Mutating a minibinder against an Aquisalinus monooxygenase

The target was the antibiotic biosynthesis monooxygenase from Aquisalinus: MSFAVLYQWKVDPDRIADFRLAWRELTKGFIEECGGMGSRLHHTKDGWWAAYARWPDEESRDKARLSEAYVDASTVMKEVVLERRPEITMIITDDLLTQTHHGVE

The starting binder was: SKKERREKIRAFLKDWVEAAKKKGVKTVEEGRALLEELLKKDKKLTPEEKDLTLRVYDVNMDPSNPRYKGLTFAEAAERNYGD

Predicted structure:
């Protein structure tokens, strides 16, 4: 069964570009080196940032915190993130998401 | 490989968890000092792997992370590196 995590951050509004870059590099490293199954980053209406991430299991996600990608990204994240909400861990029961369309016509 | 390095670091930190429990370590600072002592004696990890081990510790044993809200030091250490 697929495992998912919801992460939520409050980010320094002057450092959004730095946050998004760090988040992208982290997510690529998780995919390339840790078995990460992808993630989407969202800006929420209450001014926070949220990422939905898929993993093959909780162990893979937990071990990813030992990765060089995580260690490298954490320095930038610590500078630009003002606050975090507790993570929400989830089991994917039904998946009806479609492909993302990034302005491709 | 980065996977192999990661597994070596996890194994080392798992051993650190057991040593920290035995010594009754209760603070992040005490835990870091013990980790430094163990790394100094170790002959298997490269200097780069020892540096990475300390950075992994520092990132993951950060008490400001809400993942550890309400946990003791021992509970946080076990969650990160125990099995």

Every structure and outcome here was predicted by computer, and none was tested experimentally.

1. We began with R6K and V59M. In the binder's first helix, R6 hydrogen-bonded to the backbone of target E33 and lay against L66 and S67; in its third, V59 touched target Y70 and S74. By the score, the variant was far inferior to the start. It had no reliable pose, so the contacts could not explain why.

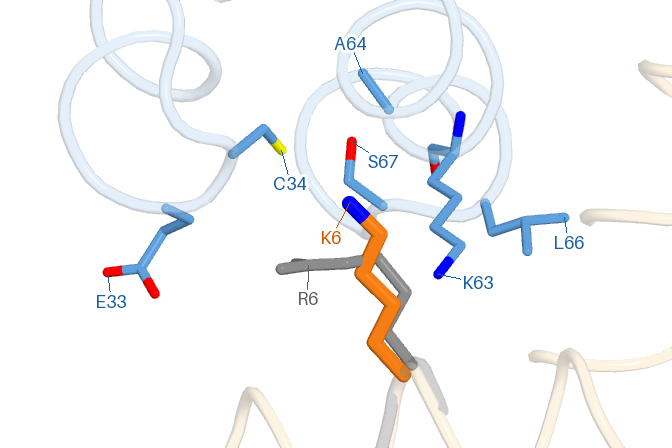
R6K near target E33, L66 and S67, with the old side chain gray, the new one orange and target residues blue. Here and below, any dashes link polar atoms that lie close in one sampled model; some don't hold up in repeat predictions, and the text doesn't count them.

2. Next came R55E and V59H. R55 touched target V71 and formed a salt bridge with D72, while V59 rested on Y70 and S74. This pair also scored as far inferior, with no trustworthy placement. A glutamate facing target D72 could have turned attraction into repulsion, though the histidine may have contributed.

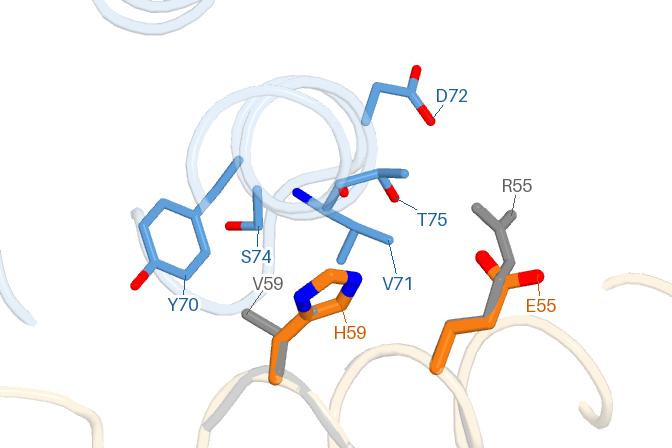
V59H and R55E with target Y70, V71, D72 and S74.

3. V56I changed a third-helix residue lying against target L66 and V71, and N65D a loop residue that grazed target R84. The result was superior by the score and became the current lead. I56 kept both hydrophobic partners, and D65 gained a salt bridge with R84. Fuller packing, the new charge pair or both may have helped.

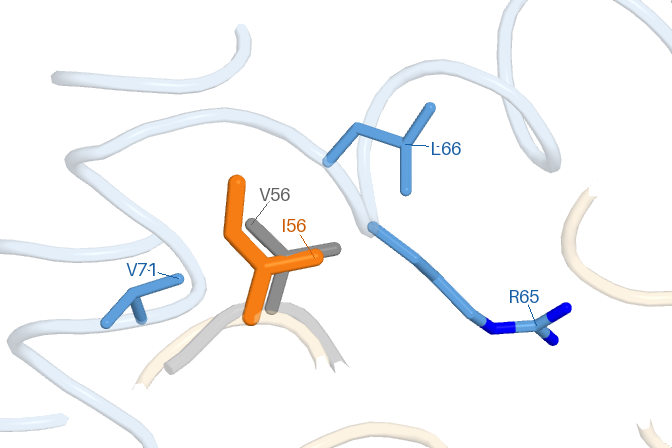
V56I with target R65, L66 and V71.

4. This round combined R67K and Y81D. R67 leaned on target R65 despite their shared charge, and Y81, in the fourth helix, covered target L66. The score rated the variant inferior to the current lead. K67 kept the charge conflict without the packing, and D81 made no lasting contact. Aspartate was probably a poor cover for a leucine.

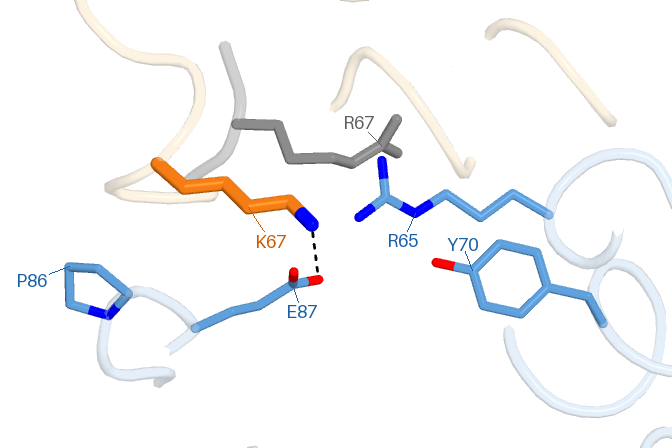
R67K with target R65 and Y70.

5. I56A shortened the side chain on target L66 and V71, while S64M replaced a loop serine that brushed target R84. An inferior score followed. A56 scarcely reached its partners, and M64 found none. Together with round 3, this suggested that position 56 benefited from hydrophobic bulk.

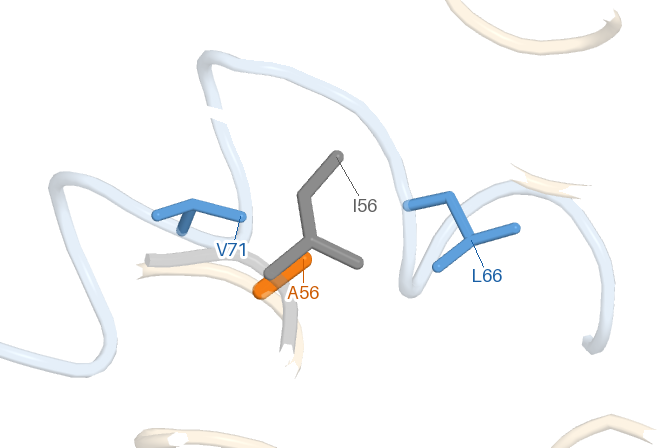
I56A with target L66 and V71.

6. Then came R6Y and P66F. R6 now lay against target L66 and S67, and P66 against target R84 and P86. The variant proved superior by the score, and both mutations entered the current lead. Y6 nestled among target C34, K63, L66 and S67 and hydrogen-bonded to the K63 backbone, while binder R10 gained a salt bridge with target E59. F66 had no steady partner, and D65 lost its bridge. The tyrosine, offering both a broad ring and a hydroxyl, seemed the likelier source of the gain.

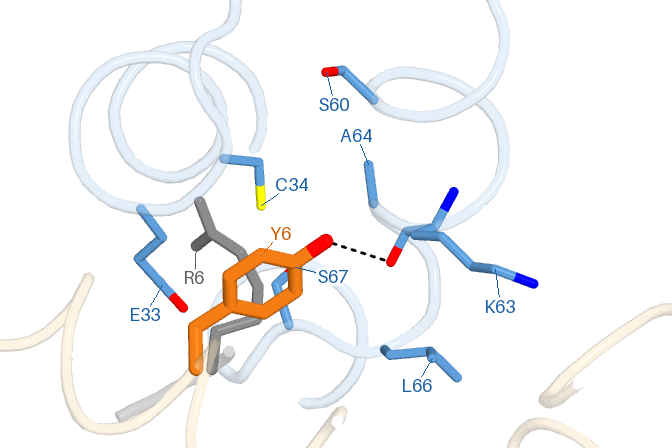
R6Y with target C34, K63, L66 and S67.

7. K2H and G82Q altered both ends of the binder. K2 touched target E33, and the backbone of G82 hydrogen-bonded to target K63. The pair was far inferior by the score. Neither new residue held a contact, and the bridge from R10 to target E59 vanished. Histidine, shorter and mostly neutral, may have suited the acidic patch poorly, and glutamine may have restricted the backbone.

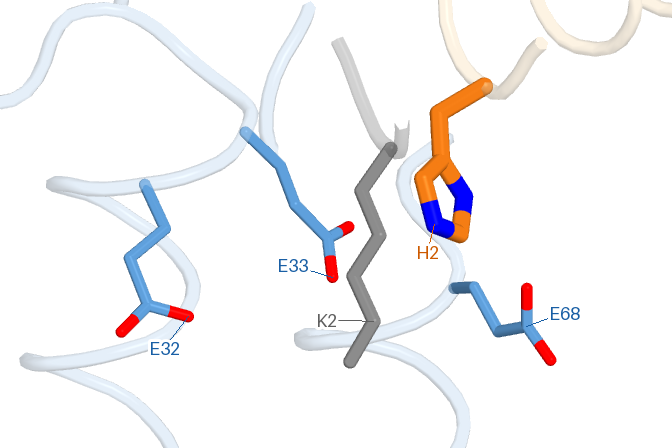
K2H with target E32, E33 and E68.

8. Y81F removed the hydroxyl from the ring on target L66, and D83G changed the last residue, which had no stable partner. The score marked this variant as far inferior. F81 still touched L66, but G82 lost its bond to target K63, and Y6 left target C34. A looser tail was one possible cause, though the contacts gave no clear answer.

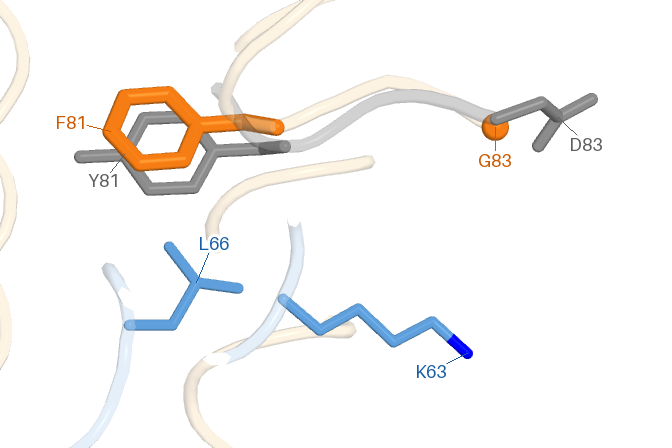
Y81F and D83G with target K63 and L66.

9. Y6R restored arginine where tyrosine had met target C34, K63, L66 and S67, and L52F enlarged a third-helix residue touching target E68. This combination came out inferior. R6 formed a salt bridge with target E33 but kept only S67 of the tyrosine's partners. F52 spread onto target L66 and V71, while I56 lost V71. Both the missing tyrosine and crowding by phenylalanine were plausible causes.

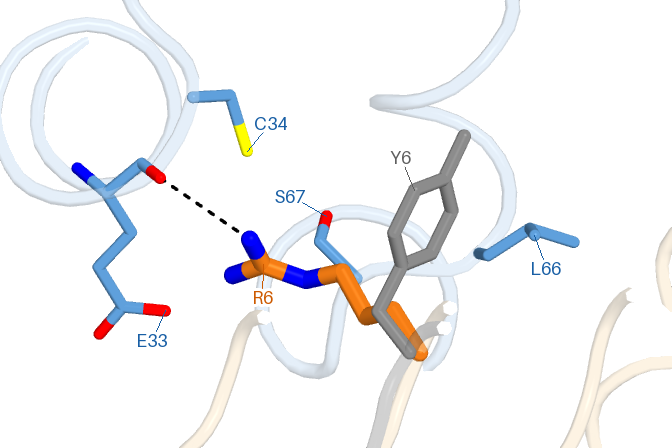
Y6R with target E33, C34, L66 and S67.

10. With K2R and R5L, we changed the lysine on target E33 and the arginine salt-bridged to target E68. By the score, the result was far inferior, and its pose was too uncertain to interpret. Leucine could not have supplied the charge pair, which may have mattered.

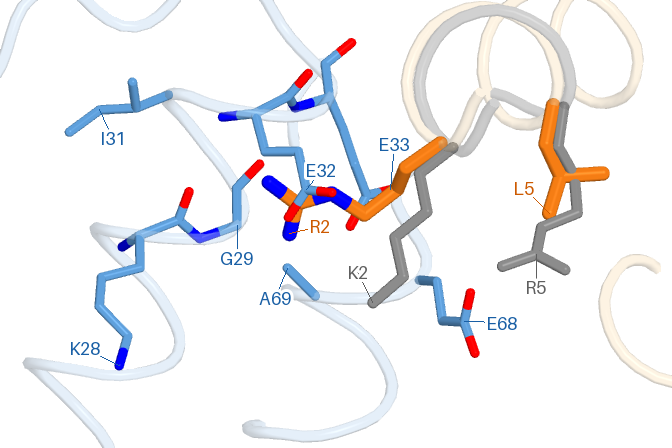
K2R and R5L with target E32, E33 and E68.

11. R10E reversed a charge that paired with target E59, on a side chain that also lay along K63. D83E lengthened the unengaged final residue. The variant scored as far inferior. The binder shifted, E10 touched target L66, E83 stayed free, and Y6 lost several contacts. Repulsion between E10 and target E59 was a likely contributor.

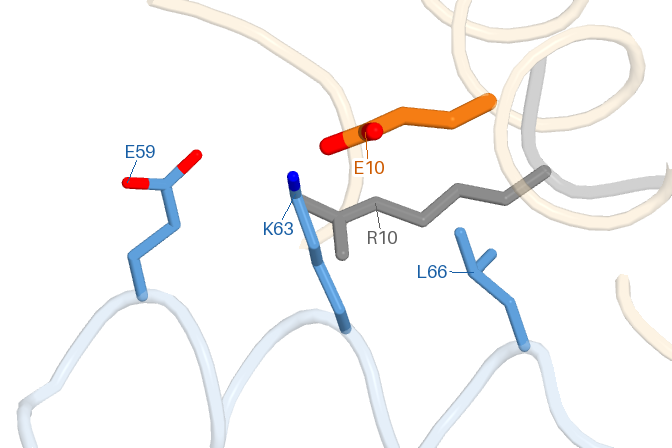
R10E with target E59, K63 and L66.

12. K3L and N60G came next. K3 skimmed target E32 and E33, while N60 rested on target R65 and hydrogen-bonded to its backbone. The score judged the pair inferior. The binder moved, leaving L3 barely in reach of target K63 and G60 without a partner. Glycine removed a polar anchor and may also have loosened the helix.

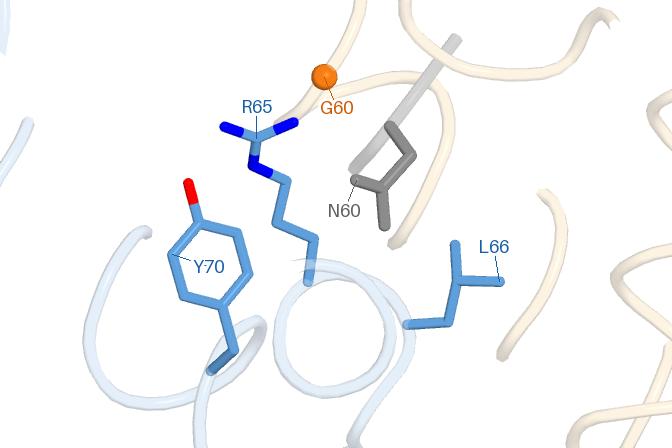
N60G with target R65, L66 and Y70.

13. R10I and R55Q replaced the arginines bridging to target E59 and D72, respectively. This design was far inferior to the current lead. I10 touched target L66 and Q55 kept V71, but both salt bridges were gone. Packing alone apparently could not replace them.

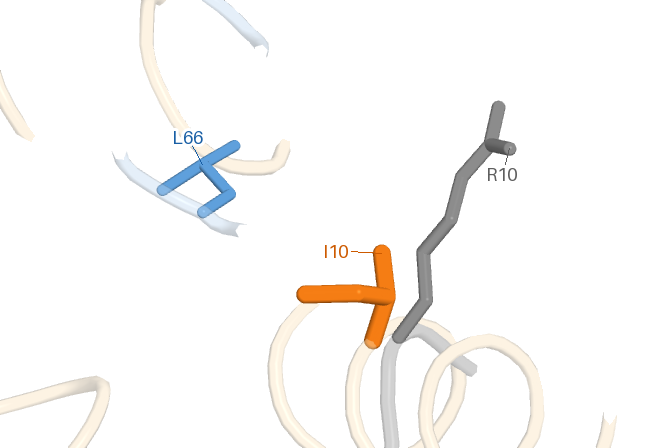
R10I with target L66.

14. R5H changed the partner of target E68, and V59A trimmed a side chain now touching target Y70, V71 and S74. A far inferior score resulted. H5 made no steady contact, and A59 retained only Y70. The lost charge pair and the thinner packing could each have been costly.

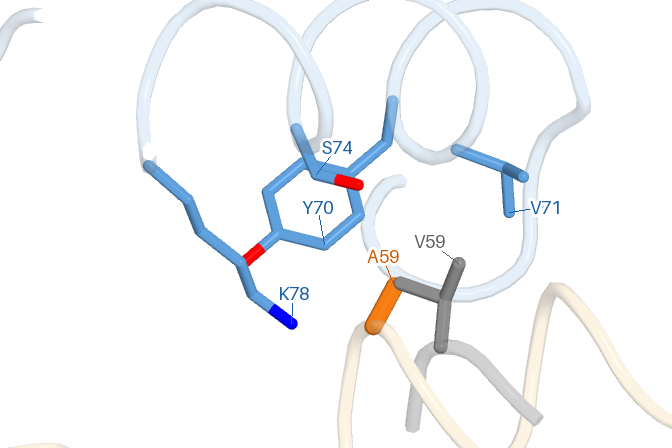
V59A with target Y70, V71 and S74.

15. In K3Q and R79Y, the old residues were the lysine brushing target E32 and E33 and a fourth-helix arginine close to the like-charged target R65. The outcome was far inferior by the score. Q3 grazed target K63 and Y79 lay against R65, but the pose shifted, and Y6 lost target C34 and its bond to K63. That disruption perhaps outweighed any relief from repulsion.

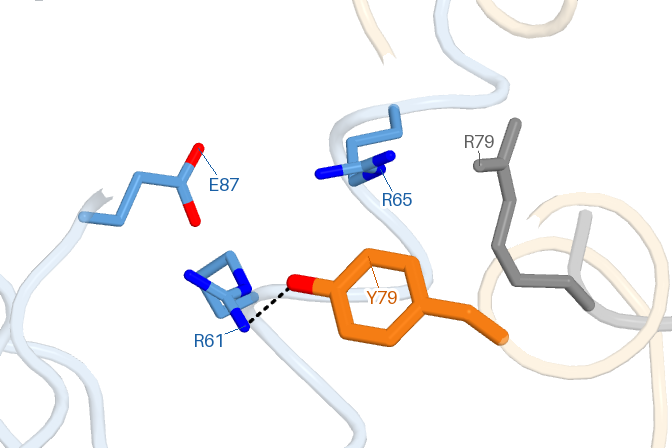
R79Y with target R61, R65 and E87.

16. K2Q and D62N neutralized the lysine on target E33 and a loop aspartate that had paired with target K78 in the starting design. The score placed this variant far below the current lead. No dependable pose emerged, so any role for the lost charges remained a guess.

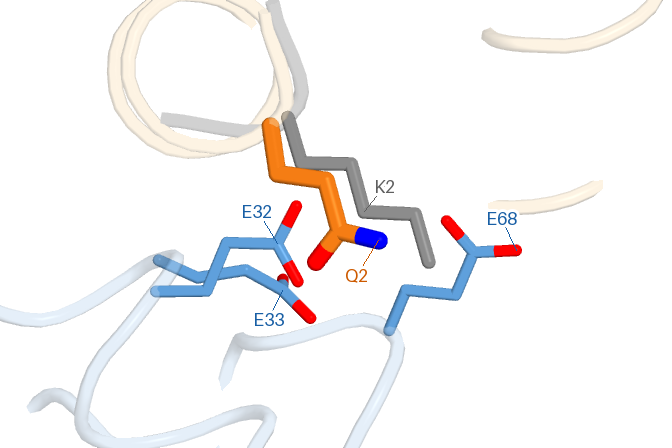
K2Q with target E32, E33 and E68.

17. R5K and R55K kept the positive charges facing target E68 and D72. Even so, the pair was far inferior by the score. K5 preserved its bridge, but K55 held only target V71, and contacts from Y6 and R10 also fell away. Arginine's longer reach and broader hydrogen-bonding group may have mattered, particularly at 55.

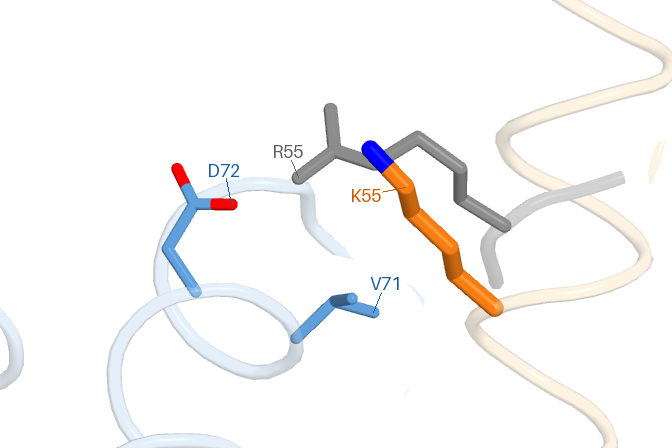
R55K with target V71 and D72.

18. L52A shrank the residue on target E68, and N80L replaced a fourth-helix asparagine hydrogen-bonded to target R65. This variant scored as superior and became the current lead. A52 still touched E68, and the backbone of L80 bonded to target K63. Binder R5, R10 and I56 gained packing on target E68, L66 and S67, respectively. The smaller residue may have let the helices settle closer, though neither mutation was tested alone.

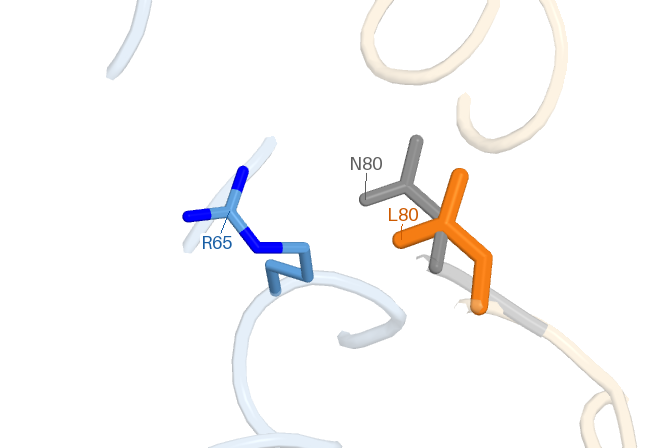
N80L with target R65.

The design from round 18 was the best overall, far superior to the start by the score, with a confidently predicted interface. It carried R6Y, L52A, V56I, N65D, P66F and N80L: SKKERYEKIRAFLKDWVEAAKKKGVKTVEEGRALLEELLKKDKKLTPEEKDATLRIYDVNMDPSDFRYKGLTFAEAAERLYGD

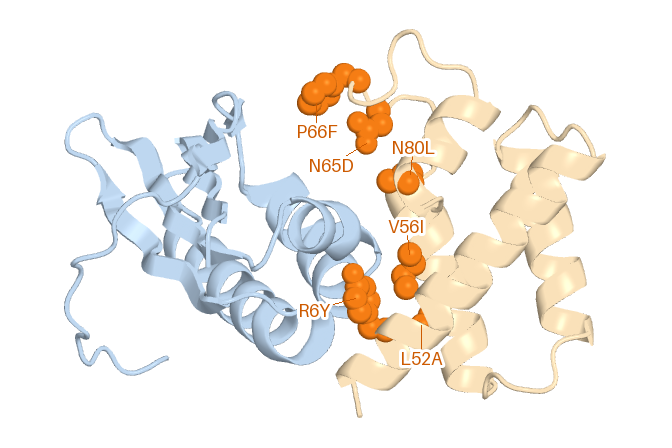
The final complex, with the target pale blue, the binder pale orange and side chains that differ from the start as orange spheres.

So what did this target want? With the caution that mutations always came in pairs, the predictions favored hydrophobic cover over target L66, Y70 and V71, supplied by the binder's Y6, I56, V59 and Y81. Tyrosine at 6 also reached target C34 and the K63 backbone, while a small residue sufficed at 52.

Around that core, they favored positive side chains facing the target's acids: K2 at E32 and E33, R5 at E68, R10 at E59, and R55 at E68 and D72. Hydrogen bonds completed the interface, from binder N60 to the target's R65 backbone, and from the backbones of binder L80 and G82 to target K63. D65 and F66 ended without steady contacts, so their value remained unclear.

The predictions argued against shrinking binder positions 56, 59 or 60, putting acids at 10, 55 or 81, and assuming that lysine could stand in for arginine.